# Mutating a helical minibinder against a DUF2835 protein

The surface this binder covers is a run of β-strands, bordered by a short helix and a loop, on a DUF2835 domain-containing protein from Aquisalimonas. The binder is a 73-residue, three-helix miniprotein.

Target sequence, possibly one domain of the protein: MATVDFTLNVSRDDMLAYYGGYSSQVVVCSDDGVWVQFPANRLRAFVNHDGVHGRFRLYYDESGRIERLDRL

Starting binder: MSEYEQLKALVKEYWKMFMDLAKKVYASGLSPEKKQELQRIVIRATFAAQDLPPREAIKALEKAMEKLKALLQ

Co-folded model of the target and the binder:
Amino acid sequence: MATVDFTLNVSRDDMLAYYGGYSSQVVVCSDDGVWVQFPANRLRAFVNHDGVHGRFRLYYDESGRIERLDRL
Amino acid sequence: MSEYEQLKALVKEYWKMFMDLAKKVYASGLSPEKKQELQRIVIRATFAAQDLPPREAIKALEKAMEKLKALLQ
């Protein structure tokens, strides 16, 4: 089990202005400069009127599968 | 094989070029504000690569690469 931490500041307009994709992926850069990709639907629990803002911890297994995404 | 499949493969090539540039621009030492802008550019470009018809996705990725280069100015 490995983790990466990152910060997101994506406005509601940025999320809505881009197509509303059916199975969209999100690519982020972690605090340590690690680039990770995960399904955008993992962010659904954290979307509000202002978009997605905060610090997050992504957990993934040895195969690179996403296990969990927490807001810190 | 098909034209559509060939174009989708080309989108993946452009997305890889875009990501390679994004990583180089990040490594150049951006201010916190420019790092956040880079993150937004990457999110928008990744959505475009996935959701637009292939030819439009390629154009969006080209424009996204121009925006990345502008962060170095």

The binder's first helix meets the target around strand residue W35, while its second crosses the strands toward helical D14 and Y18. In each round, a script mutates the baseline, the best design so far. Every structure and binding effect here is computed, not measured.

## Round 1: L38Q/V42R/I43L

What do these mutations in the second helix do? The variant is predicted to bind worse. Binder Q38 loses leucine's contact with target W35, R42 hydrogen-bonds to the target's V27 backbone, and L43 reaches target V10, Y18 and Y19. The pose shifts, moving binder Q39's hydrogen bonds from the target backbone at V27 and C29 to T7 and N9. Polar replacements may suit the greasy W35 patch poorly.

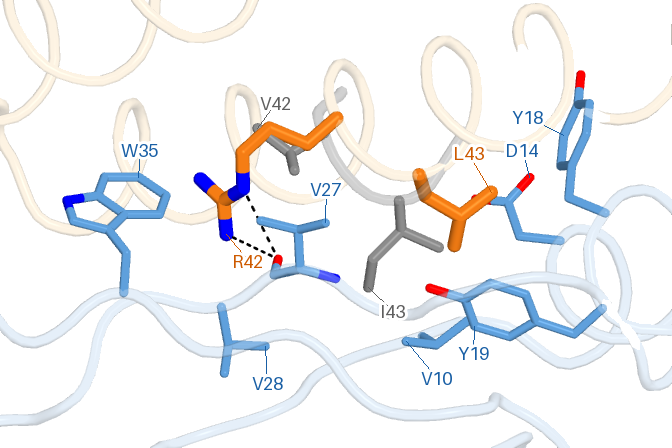
V42R and I43L near target V27, W35 and Y18, with old side chains gray, new ones orange and target residues blue. Dashes in these pictures mark polar contacts in a single prediction; a bond that most other predictions lack is treated as absent in the text.

## Round 2: Y4E/A27K/K69E

Do new charges on the first and third helices matter? The prediction is essentially unchanged. None of these positions steadily touches the target before or after, and the loss of binder F47's contact with target M15 has no evident cost.

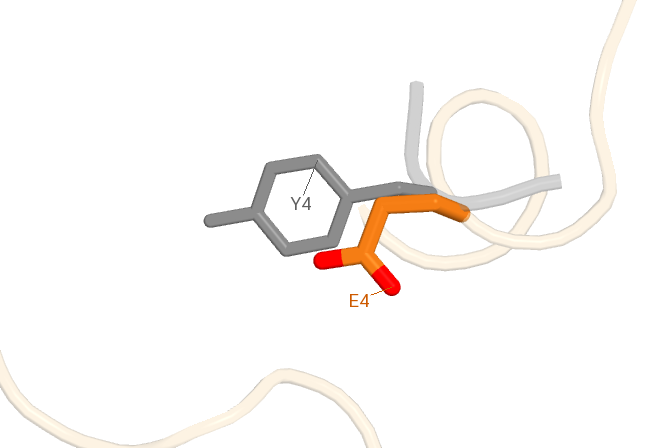
Y4E, with the old binder laid onto the new pose and no target residue close enough to draw.

## Round 3: Y26W/T46R

How does a pair of larger side chains fare? It brings a predicted gain and becomes the baseline. In the first helix, W26 keeps tyrosine's contacts with target C29 and W35 but leaves G33. In the second, T46 only grazed target Q25 and V27, whereas R46 lies against both and hydrogen-bonds to target Q37. Arginine's reach may help, though neither mutation is tested alone.

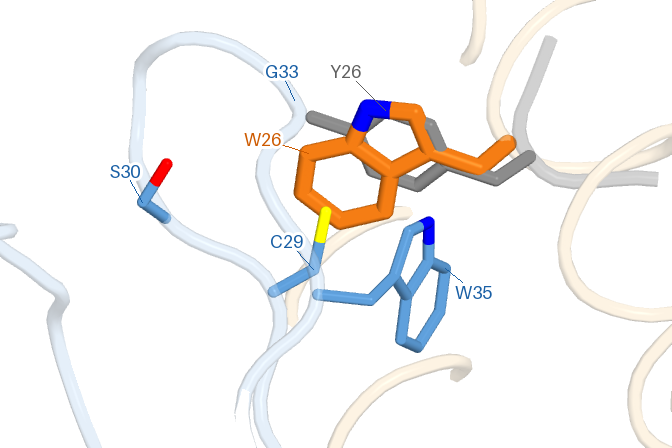
Y26W beside target C29, G33 and W35.

## Round 4: I43V/D51N

What about two conservative changes in the second helix? They come out far behind in the prediction. Binder residue 43 trades target V26 for packing and a backbone hydrogen bond with Y18, while residue 51 leaves Y18 and only brushes target S24. Binder Q36 also loses its hydrogen bond to target N9, and binder R44 its packing against target D14. The cost may lie in this wider rearrangement.

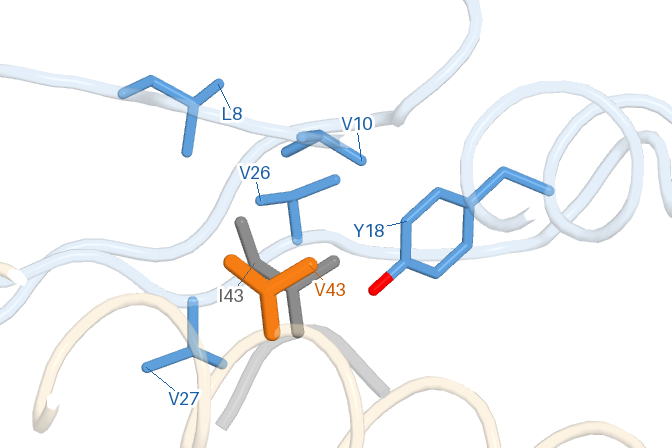
I43V among target L8, V10, Y18, V26 and V27.

## Round 5: Q39N/R44L/D51N

Where does this trio along the second helix land? It is superior by the score, and all three mutations join the baseline. The shorter N39 retains contact with target V28 and a hydrogen bond to the C29 backbone, giving up L8 and V27. L44 exchanges arginine's salt bridge with target D14 for packing against V10, D14 and Y18.

Where D51 rested on target Y18, N51 hydrogen-bonds to its backbone and to S24, and touches G20. Better hydrophobic cover and an amide suited to the loop are plausible reasons, but the credit is shared.

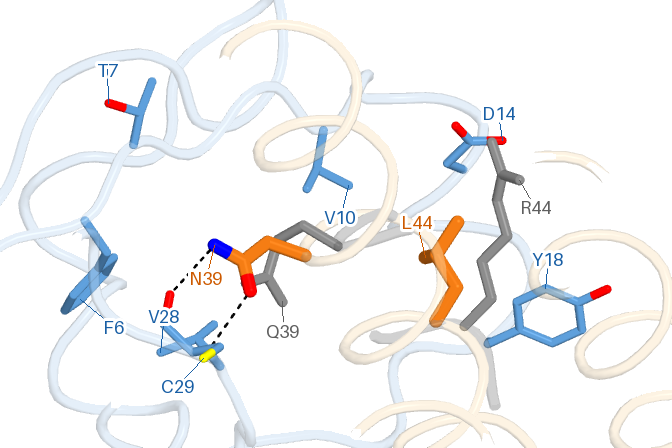
Q39N and R44L with target V28, C29, V10, D14 and Y18.

## Round 6: Y14R/K16D/A49S

Does this set of polar replacements change anything? The variant scores about level with the baseline. These positions in the first two helices make no lasting target contact in either form, which probably explains the tolerance.

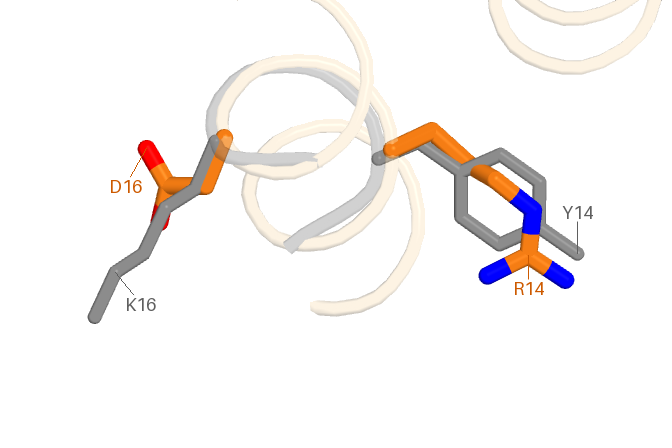
Y14R and K16D, with no target residue close enough to draw.

## Round 7: L44F/L52I

How does exchanging two leucines for other hydrophobic residues go? The result is a large predicted loss. Binder F44 keeps target Y18 but loses V10 and D14, and I52, in the loop after the second helix, lets go of Y18. Binder R40's salt bridge to target D14 also disappears. Side-chain shape seems to matter here, beyond hydrophobicity.

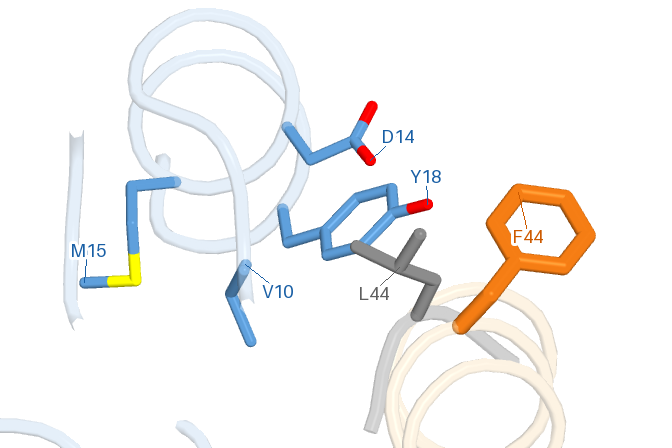
L44F beside target V10, D14 and Y18.

## Round 8: K8R/I43V

What happens when valine returns with a different partner? Predicted binding holds steady. Binder residue 8 stays off the interface. V43 keeps target L8 while losing V26 and V28, and binder N39 adds a hydrogen bond to the target's T7 backbone. Both mutations from round 4 have now appeared without a penalty, so that loss probably depends on their combination or background.

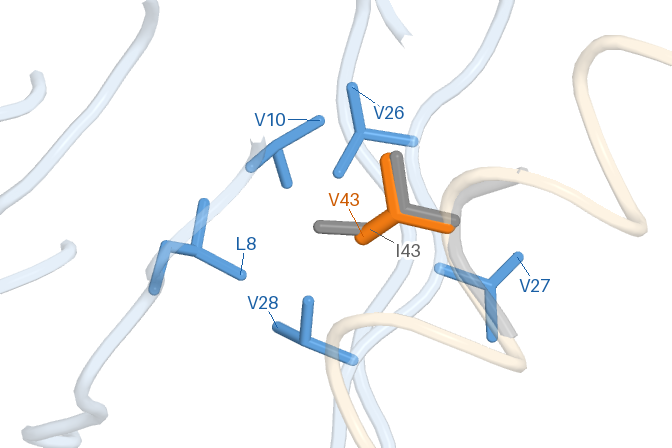
I43V near target L8, V26 and V28.

## Round 9: K59P/K69E

What comes of replacing two lysines in the third helix? The prediction hardly moves, and the baseline stays. Neither site engages the target before or after. Proline can disrupt a helix, though, so this says little about folding stability.

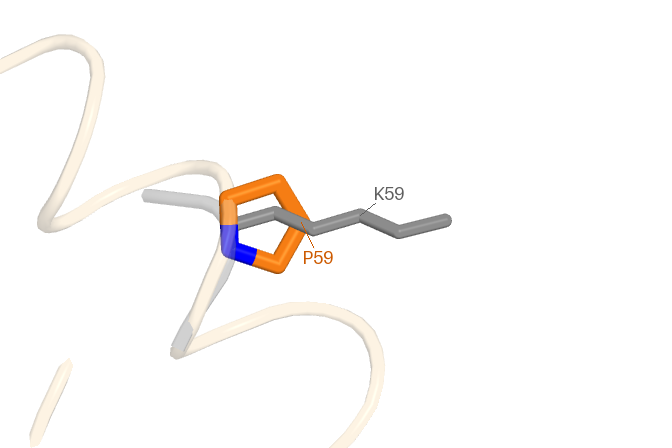
K59P, with no target residue close enough to draw.

## Round 10: K23V/L44D/L52Y

How does this mix of sizes and charges perform? It is predicted to bind much worse. Binder V23 touches target W35 as lysine did, but D44 replaces leucine's packing with a negative charge beside target D14, and Y52 loses target Y18. Binder R40's salt bridge and Q36's hydrogen bond go too. Charge repulsion is a likely contributor.

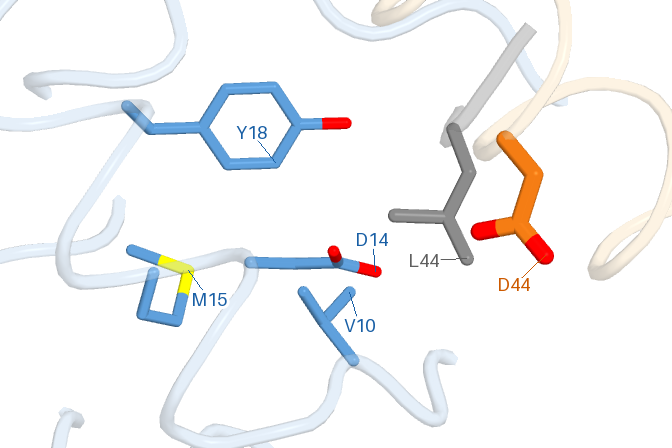
L44D near target V10, D14 and Y18.

## Round 11: A22F/N51Y/L52E

What do two aromatics and an acid bring? They are expected to hurt badly, and the complex cannot be modelled reliably. In the baseline, binder A22 sits against target W35, N51 hydrogen-bonds to target Y18 and S24, and L52 rests on Y18. Crowding or lost interactions could be responsible, but the new contacts are unknown.

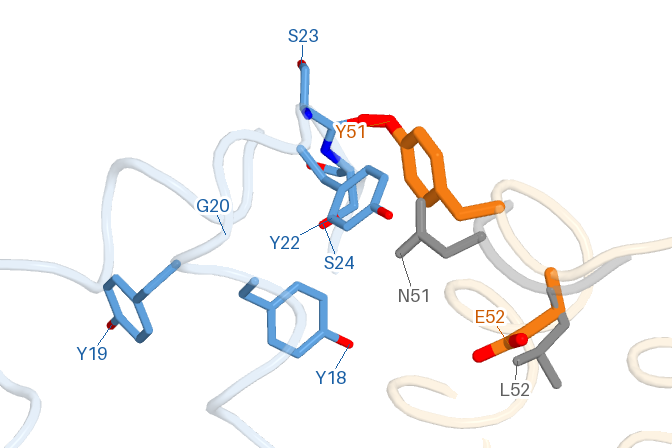
N51Y and L52E near target Y18, G20 and S24.

## Round 12: A22K/N39H/L44N

How do lysine, histidine and asparagine fare at these sites? The variant is far inferior by the score, with no trustworthy pose. It alters the binder's contacts with target W35, V28/C29 and V10/Y18 all at once. Polar side chains may fit poorly where alanine and leucine packed, though no single cause can be identified.

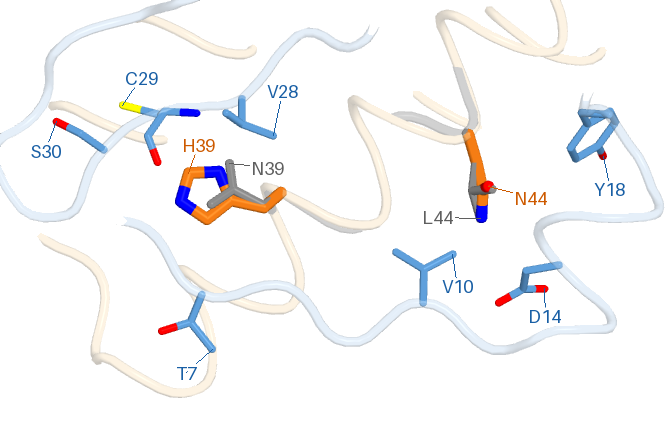
L44N and N39H, laid onto the earlier pose, near target V10, Y18, V28 and C29.

## Round 13: A22E/Q36M/L44T

And what of glutamate, methionine and threonine? This set falls far behind in the prediction, and its placement is uncertain. Binder Q36 had touched target T7 and hydrogen-bonded to N9, a bond methionine is ill suited to replace. Positions 22 and 44 again lose their nonpolar side chains, so the blame cannot be divided.

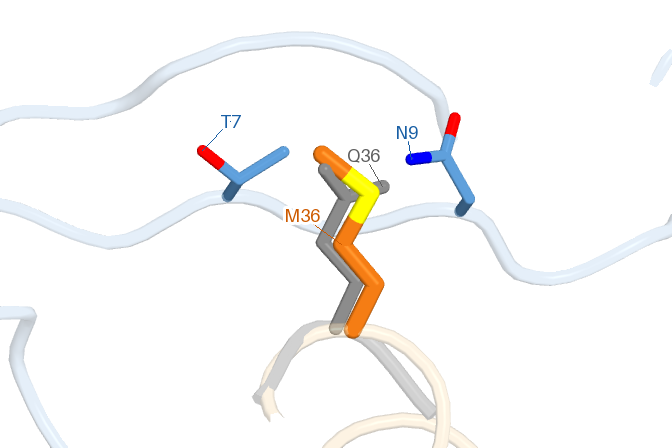
Q36M, laid onto the earlier pose, beside target T7 and N9.

## Round 14: L38V/L44M/Q50D

What follows from these changes along the second helix? They give a predicted loss. Binder V38 only skims target W35, and M44 keeps target D14 and Y18 but misses V10. D50 preserves the hydrogen bond to the target's Q25 backbone while losing glutamine's packing on S24 and Q25. Looser packing across these sites may add up.

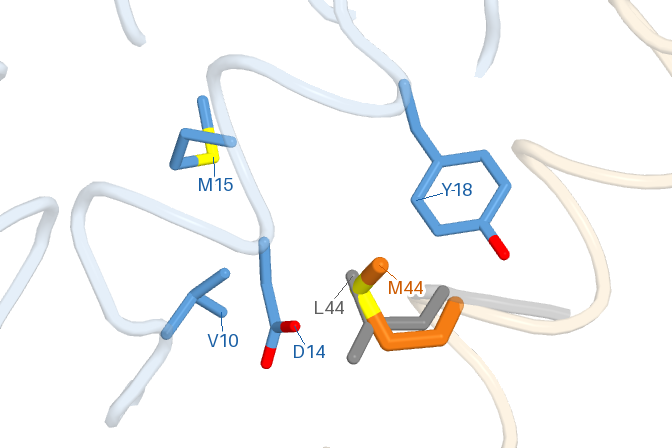
L44M beside target V10, D14 and Y18.

## Round 15: Q6R/A49S

Does this pairing shift the result? It is roughly a tie in the prediction. Both sites, in the first and second helices, remain clear of the target. Binder R46 regains a hydrogen bond to target Q37 without any evident benefit.

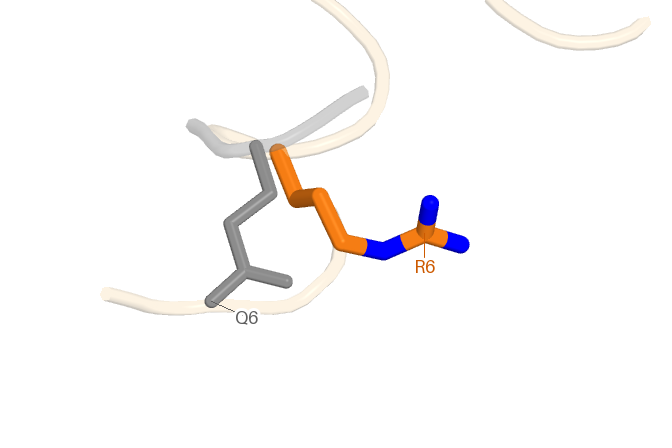
Q6R, with no target residue close enough to draw.

## Round 16: L38E/F47M/A48L

What is the effect of this second-helix combination? Binding is expected to suffer greatly. Binder F47 had nestled among target Y18, Y19, S24, V26 and A40, whereas M47 retains only Y18. L48 loses alanine's contact with Y18, E38 hardly reaches target W35, and binder R40's salt bridge breaks. Losing the ring is a plausible cause, but it is not isolated.

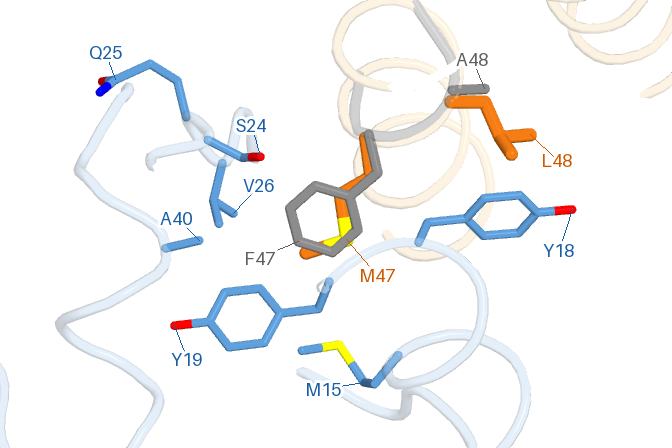
F47M and A48L among target Y18, Y19, S24, V26 and A40.

## What this target wants

The best design comes from round 5 and carries Y26W/Q39N/R44L/T46R/D51N. It is predicted to bind far better than the start, with a confidently modelled interface.

Final binder: MSEYEQLKALVKEYWKMFMDLAKKVWASGLSPEKKQELNRIVILARFAAQNLPPREAIKALEKAMEKLKALLQ

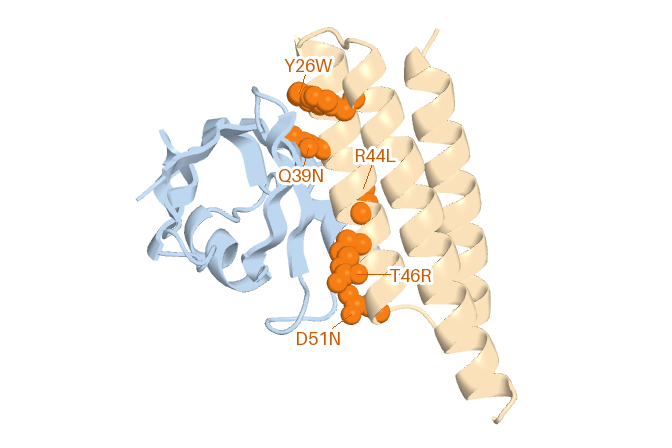
The final complex, with the target pale blue, the binder pale orange and side chains that differ from the start as orange spheres.

The predictions favor a second helix that lays hydrophobic side chains across the target: L44 over V10 and Y18, aromatic F47 between Y18 and V26, and small A48 and loop residue L52 against Y18. Binder I43 covers the strands, where valine can also serve. Around target W35, they favor keeping binder M19, A22, L38 and V42, with W26 nearby against target C29.

Polar residues complete the modelled interface. Binder amides Q36, N39, Q50 and N51 hydrogen-bond to target N9, C29, Q25 and Y18/S24, respectively. Binder R40 pairs with target D14, and R46 stretches over target V27.

Because mutations come in groups, individual preferences remain inferences. The predictions argue against acidic, polar or aromatic replacements for L44, against losing F47 or L52, and against larger residues at binder position 22 or polar ones at 38. The tested positions away from the interface make little predicted difference.